The starting design is an 88-residue minibinder modelled against immunity protein 53 of a bacterial polymorphic toxin system. It sits mainly on the target's strands, touching them with its second and third helices and a short strand of its own.

Target sequence: MTKFERNILAKEPIIWTGDLDDDCTARWAGLMLRSEWMDDNWWWWAVYDMQKGETTIDDSNEYDNSFIGGEAARTKAEEVAKKYIEIILHTDEV

Starting binder sequence: QERERIKRLFKEALKELGFPELAEIYFDKNIFPSFRRWASKNGYLAIDGKFYPTSKPSSNVSDETFQKLYKKYRELKKLLKERLKEKQ

The two are predicted to dock like this:
Amino acid sequence: MTKFERNILAKEPIIWTGDLDDDCTARWAGLMLRSEWMDDNWWWWAVYDMQKGETTIDDSNEYDNSFIGGEAARTKAEEVAKKYIEIILHTDEV
Amino acid sequence: QERERIKRLFKEALKELGFPELAEIYFDKNIFPSFRRWASKNGYLAIDGKFYPTSKPSSNVSDETFQKLYKKYRELKKLLKERLKEKQ
């Protein structure tokens, strides 16, 4: 996927599918965003670049913010995804 | 309690299916998220309750073995969630 194609796709809203109370996914701008219930007030989230071999961009295991609720976990994953795409779109070199 | 018992059952499933080292590394708060990271590292993503191997598997774990682990993972998480609701 080219930088141009990512830019077009990044203008679309992030849409979550699946079960928002248990296990949900969003596919956006060549990324996969994931969120999943693990325990009370403990949602896992992750962001992968599906165009770079399913590389993990970031996930909640790297932080002490595991007490995020489901909506907060989705919001965090979206924030990470948007920052990553902004970096890609504004990087002129490989 | 319930949380510890259910996570112990998942550790036993890991040992039974041939992953005793994995069963020992994340005991307290991290066994389910650690399984998620381990699955991704081994080339498997689980999306919306469905299992998808990635294009780049990184270990010698068979698809059949991973499917058994993922099924147990899903069952035990669901059981934990149900038991926590009953206590409220």

The site mixes acidic side chains with tryptophans and methionines. The binder's helix 2 lies against target M38, W42, W44 and N61, while its strand meets target M32, R34 and Y48. Helix 3 covers target W37 and forms salt bridges with target D22, D23 and E36.

All structures here are predictions, and every verdict on binding is computed from their interfaces, not measured. Each candidate is made from the running best and compared with it. Residues belong to the binder unless marked as the target's.

## Candidate 1: L80->E

L80, in helix 3, packs against target W37. With glutamate there, computed binding goes down, and the binder cannot be placed with confidence. A likely reason is that a charged group replaces a hydrophobic partner for the tryptophan, close to acidic target D39.

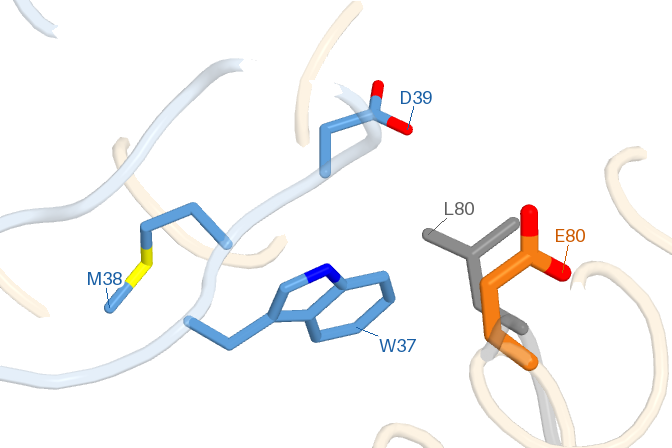
L80->E near target W37, M38 and D39, with the old side chain in gray, the new one in orange and target residues in blue. Each close-up shows one of several predicted models, with close polar atoms joined by dashes; a bond that most other predictions lack is treated as absent in the text.

## Candidate 2: D48->Q

The loop residue D48 hydrogen-bonds to target T25 and lies near the like charge of target D23. The mutation leaves computed binding about level, so it is not kept. Q48 only grazes the target, and F32 picks up packing on target M38. Relief of the repulsion may offset the lost hydrogen bond.

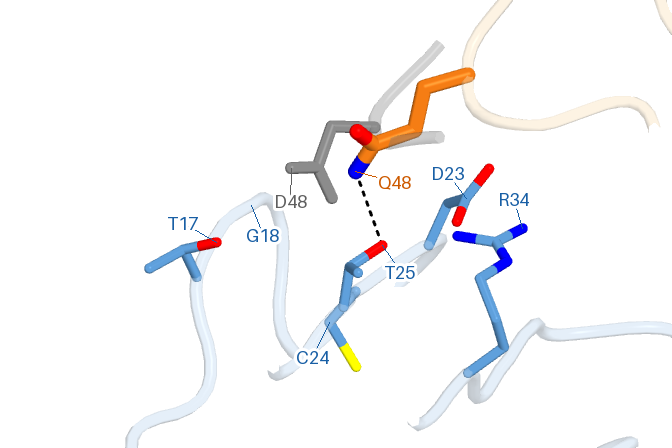
D48->Q near target D23, T25 and R34.

## Candidate 3: K7->N/R36->S/A46->D

K7, in helix 1, has no lasting target contact. R36, in helix 2, pairs with target E36 and packs on target W44, close to the positive target R34. A46, in the strand, makes a backbone hydrogen bond to that same arginine.

This candidate comes out behind in the prediction. Its placement is too uncertain to read contacts from, and no one mutation can be blamed.

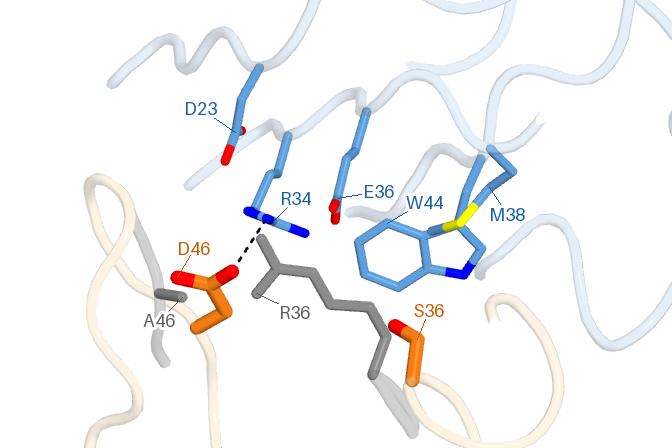
R36->S and A46->D near target R34, E36 and W44.

## Candidate 4: R37->H/K77->R/K81->P

R37, in helix 2, packs on target N61 and pairs with target E62. In helix 3, K77 and K81 both touch target W37 and form salt bridges with target E36 and D22, respectively.

Computed binding goes down sharply, with no reliable pose. Proline may distort helix 3 as well as removing a charge, but the mutations cannot be separated.

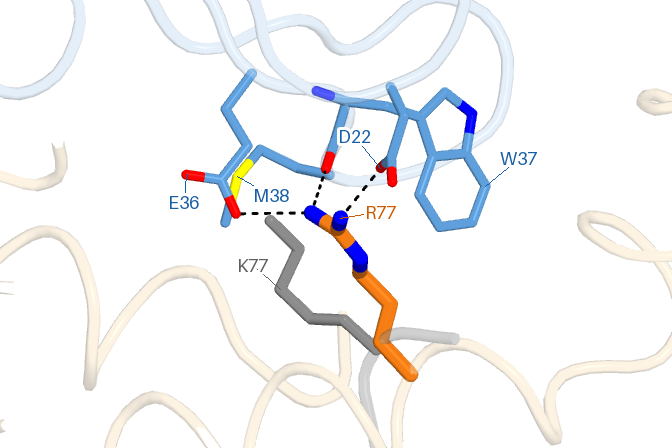
K77->R near target D22, E36, W37 and M38.

## Candidate 5: K7->S

K7 makes no consistent contact with the target. Serine performs about equally in the prediction and finds no steady partner either, suggesting that the position matters little in this pose. The starting design remains the running best.

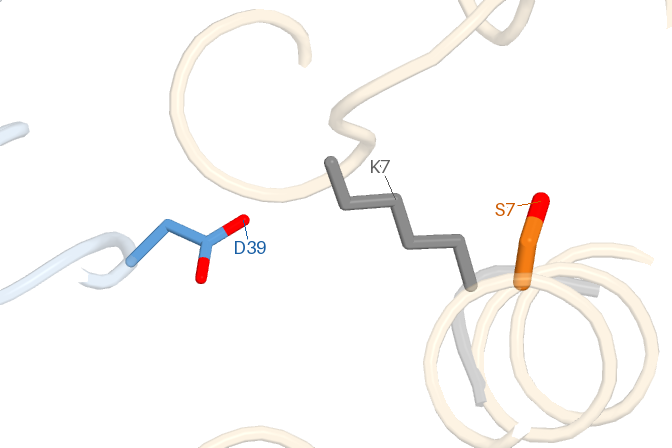
K7->S near target D39.

## Candidate 6: R36->I/Y70->L/K81->E

R36 contacts target E36 and W44, and Y70, in helix 3, brushes target D23. K81 engages target D21, D22 and W37.

The combination falls far behind in the prediction and yields no trustworthy pose. Glutamate at 81 could be repelled by the target aspartates, though the other mutations may contribute.

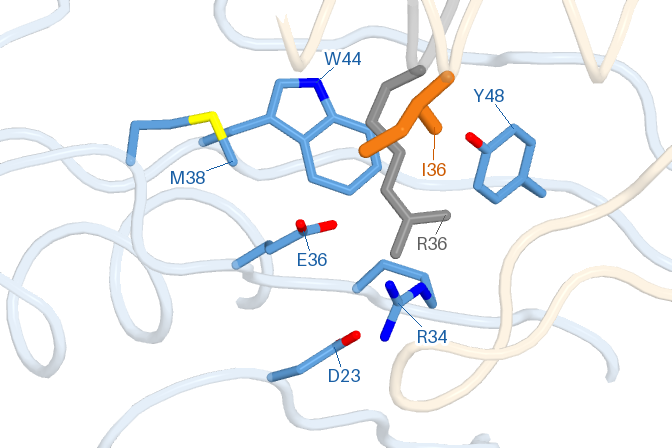
R36->I near target R34, E36 and W44.

## Candidate 7: R36->Q

Here the only residue changed is R36, which pairs with target E36, rests on target W44 and sits near target R34. Computed binding goes up, and this becomes the running best.

Q36 hydrogen-bonds to target E36 and still packs on target W44, while P33 shifts from target W42 to W44. Glutamine probably suits this spot because it can engage the acid without repelling the neighboring arginine.

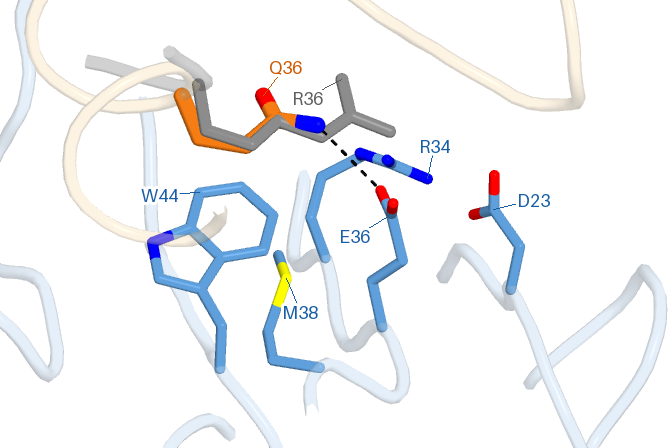
R36->Q near target R34, E36 and W44.

## Candidate 8: I47->V/S55->A/K81->M

I47, in the strand, packs on target M32 and R34, and the loop residue S55 hydrogen-bonds to target E54. K81 binds the backbone of target D21, pairs with target D22 and touches target W37.

In the prediction, this candidate trails by a wide margin. V47 keeps only target M32, A55 loses steady contact, and M81 retains packing but no polar bonds. Any of these losses could account for the drop.

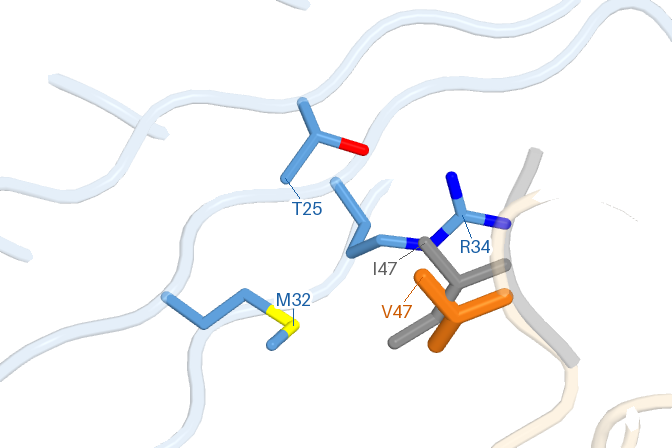
I47->V near target T25, M32 and R34.

## Candidate 9: R37->E/L45->M/L84->Y

In the running best, R37 forms salt bridges with target D59 and E62. L45, in the strand, packs on target Y48 and E54, and L84, in helix 3, on target W37 and D40.

Computed binding goes down steeply. M45 and Y84 keep the old packing, and Y84 adds a hydrogen bond to target D39, but E37 loses the salt bridges. Placing an acid among acids is a plausible cause, though it is not tested alone.

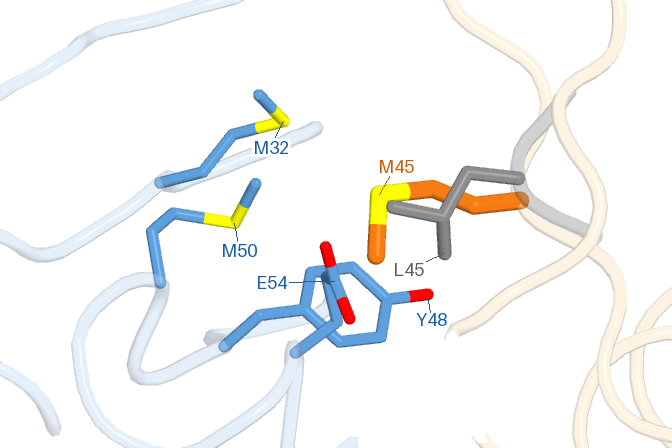
L45->M near target M32, Y48, M50 and E54.

## Candidate 10: P33->S/S34->A/R37->S

All of these residues lie in helix 2. P33 packs on target M38 and W44 and makes a backbone hydrogen bond to target N61, which S34 only skims. R37 pairs with target D59 and E62.

The candidate comes out far ahead in the prediction and is the new running best. S33 packs on target W44, A34 still skims target N61, and S37 hydrogen-bonds to target W44 and D59. Elsewhere, K29 bonds to the backbone of target N61, S40 bonds to target Y48, and Q36 gains packing on target M38. Smaller side chains may let the helix settle more snugly, but the credit belongs to the set.

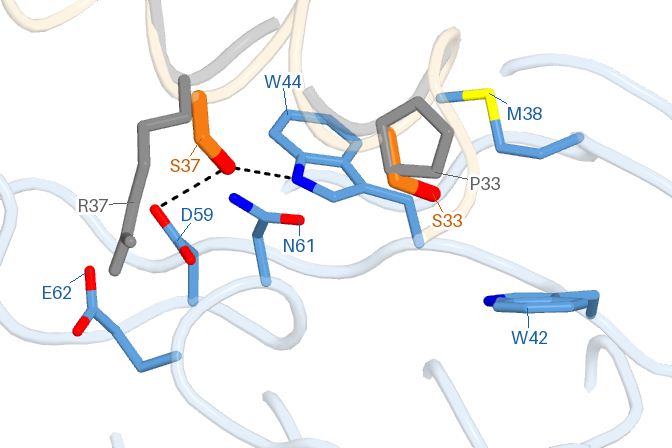
R37->S and P33->S near target M38, W44, D59, N61 and E62.

## Candidate 11: F32->Y

F32, in helix 2, packs against target M38. Adding a hydroxyl sends computed binding down a long way. Y32 still touches the methionine, but K41, I47 and D48 lose contacts with target T56, R34 and D23, respectively. The hydroxyl may be hard to accommodate without shifting the binder.

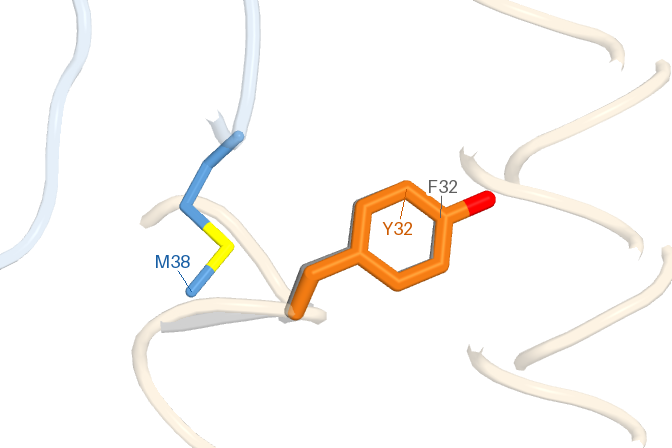
F32->Y near target M38.

## Candidate 12: N30->Y

The loop residue N30 rests on target W42. Tyrosine puts the design well behind in the prediction. Y30 keeps that contact and nearby residues gain others, but K29 loses its bond to target N61, and K41 and I47 lose packing. The larger ring perhaps rearranges the loop at the expense of the wider fit.

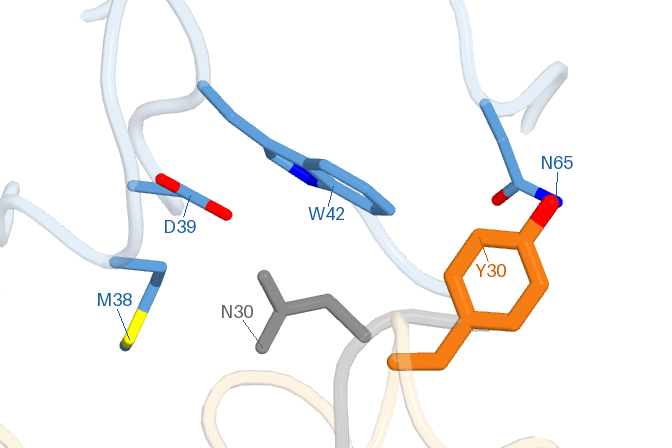
N30->Y near target M38, D39 and W42.

## Candidate 13: R3->E/S33->E/Q36->K

R3, in helix 1, forms a salt bridge with target D39. S33 and Q36 pack on target W44, and Q36 also contacts target E36 and M38.

Computed binding goes down heavily. E3 loses its partner, and K36 pairs with target E36 but restores a positive charge beside target R34. E33 gains hydrogen bonds to target W42, S60 and N61, while S37 loses its bond to target W44. The charge changes at 3 and 36 are reasonable suspects, but neither is isolated.

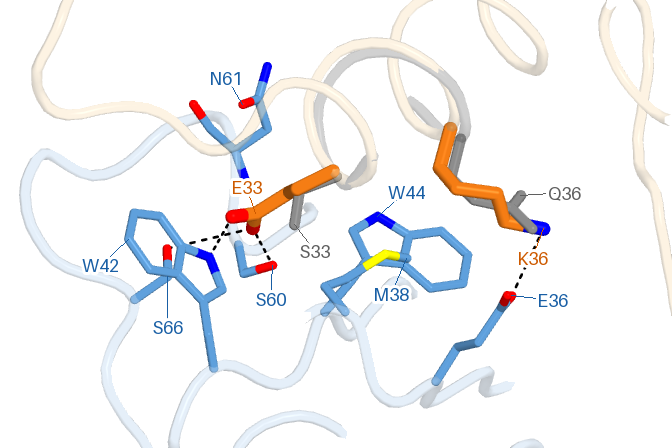
S33->E and Q36->K near target E36, W42, W44, S60 and N61.

## Candidate 14: L80->R

L80 still lies against target W37. The arginine version comes out far behind in the prediction. R80 keeps that packing and pairs with target D39, but K7 loses the salt bridge it makes to that aspartate in the running best. S40 and K41 also lose contacts. The new charge seems to displace an existing interaction instead of adding one.

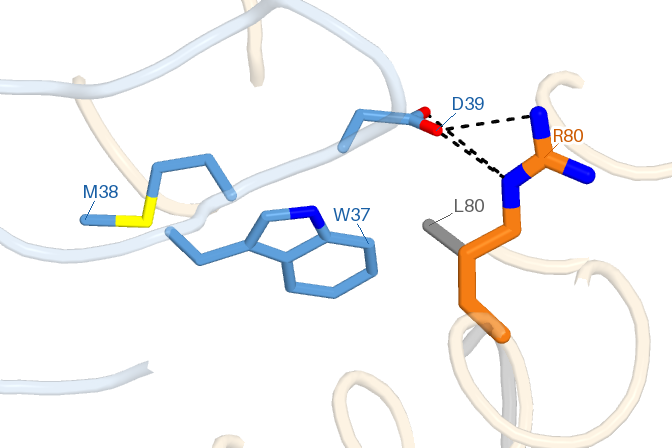
L80->R near target W37, M38 and D39.

## Candidate 15: A46->M

A46 hydrogen-bonds through its backbone to target R34. With methionine, computed binding goes down markedly. The bond survives and L45 gains packing on target M50, so the contacts do not explain the result.

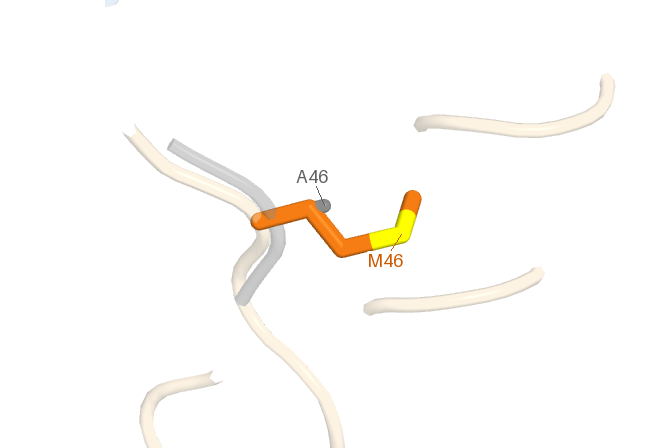
A46->M, with no target residue close enough to draw.

## Candidate 16: F27->L

F27 lies in a loop and has no persistent target contact. Leucine leaves the design a long way behind in the prediction. L27 has no steady contact either, yet K41, I47 and D48 lose interactions with the target. The phenylalanine may support the binder's own fold.

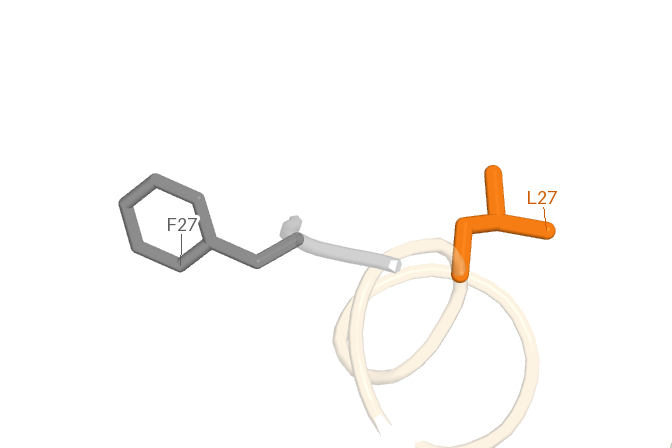
F27->L, with the old binder laid onto the new pose and no target residue close enough to draw.

## Candidate 17: L80->K

Lysine now replaces the leucine that packs on target W37. The drop in computed binding is large. K80 touches the tryptophan, bonds to the backbone of target M38 and pairs with target D39, while K7 loses its salt bridge there. Taken with glutamate and arginine, this suggests that position 80 is better left uncharged.

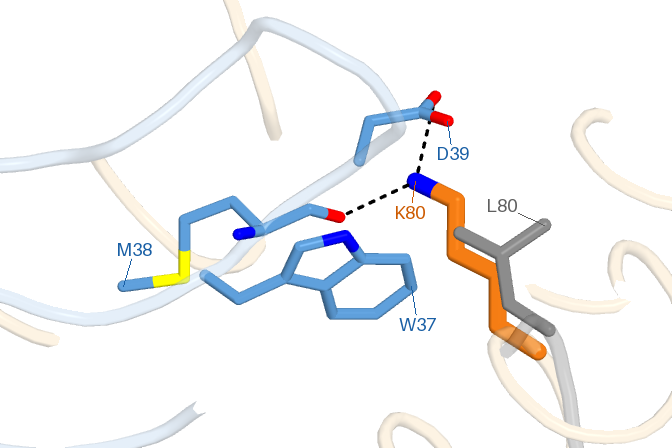
L80->K near target W37, M38 and D39.

## Candidate 18: A46->S/T54->K/L84->N

A46 makes its backbone bond to target R34, the loop residue T54 packs on target E54, and L84 covers target W37 and D40.

This set comes out behind in the prediction. Each new side chain adds hydrogen bonding: S46 to target E36, K54 to the backbone of target E54, and N84 to target D39 and D40. However, N84 no longer packs on target W37, and L45 leaves target M32. The polar gains may not repay the lost hydrophobic packing.

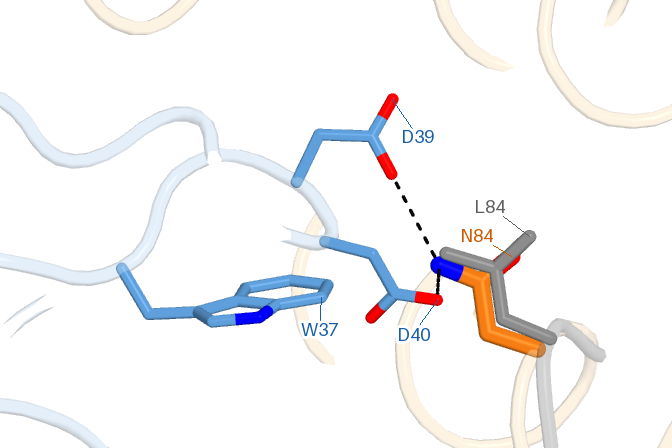
L84->N near target W37, D39 and D40.

## Candidate 19: F27->L/Q36->D/S55->A

F27 has no steady target partner, Q36 hydrogen-bonds to target E36, and S55 hydrogen-bonds to target E54.

Computed binding goes down substantially. D36 puts a negative charge beside target E36, and A55 keeps only a backbone bond. Both changes look unfavorable, but F27->L causes a large predicted loss by itself, so their share is unknown.

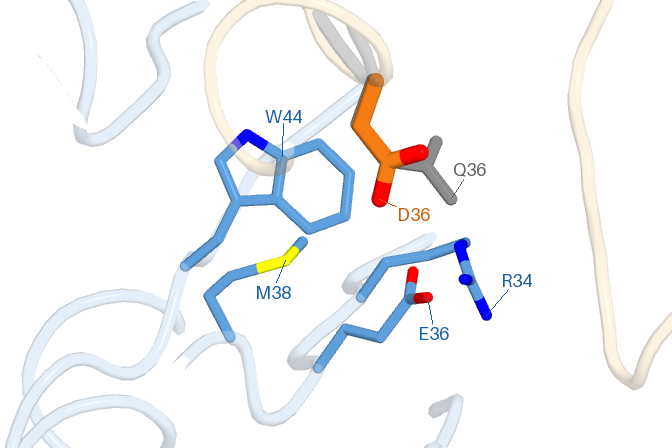
Q36->D near target R34, E36, M38 and W44.

## The overall best design

Candidate 10 is the overall best, carrying P33->S/S34->A/R36->Q/R37->S relative to the start. It comes out far ahead of the starting design in the prediction, with a confidently modelled interface.

Final binder sequence: QERERIKRLFKEALKELGFPELAEIYFDKNIFSAFQSWASKNGYLAIDGKFYPTSKPSSNVSDETFQKLYKKYRELKKLLKERLKEKQ

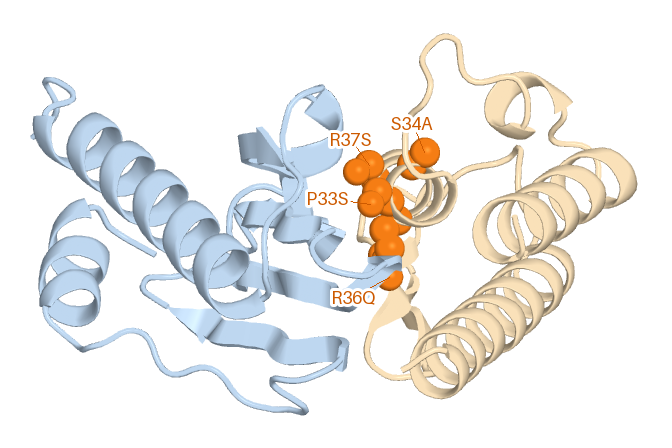
The final complex, with the target in pale blue, the binder in pale orange and the side chains that differ from the start as orange spheres.

## What this target wants

The predictions favor a compact, uncharged stretch of helix 2 against target M38, W44 and D59. Glutamine at 36 bonds to target E36 without placing a charge beside target R34. Small residues at 33, 34 and 37 are favored as a group, with serine at 37 supplying hydrogen bonds.

Around this center, the best model uses hydrophobic packing: F32 on target M38, L45 and I47 on target M32, and L80 and L84 on target W37. Positive side chains meet the target's acids, with R3 and K7 at target D39, K77 at target E36 and K81 at target D22. S55 bonds to target E54. Many of these positions change only in combination, so their individual importance is less certain.

The predictions argue against a charge of either sign at 80, tyrosine at 30 or 32, methionine at 46, and leucine in place of F27, even though that residue has no steady target contact. A new salt bridge or hydrogen bond is not enough by itself, since several candidates gain one and still lose computed binding as contacts elsewhere give way.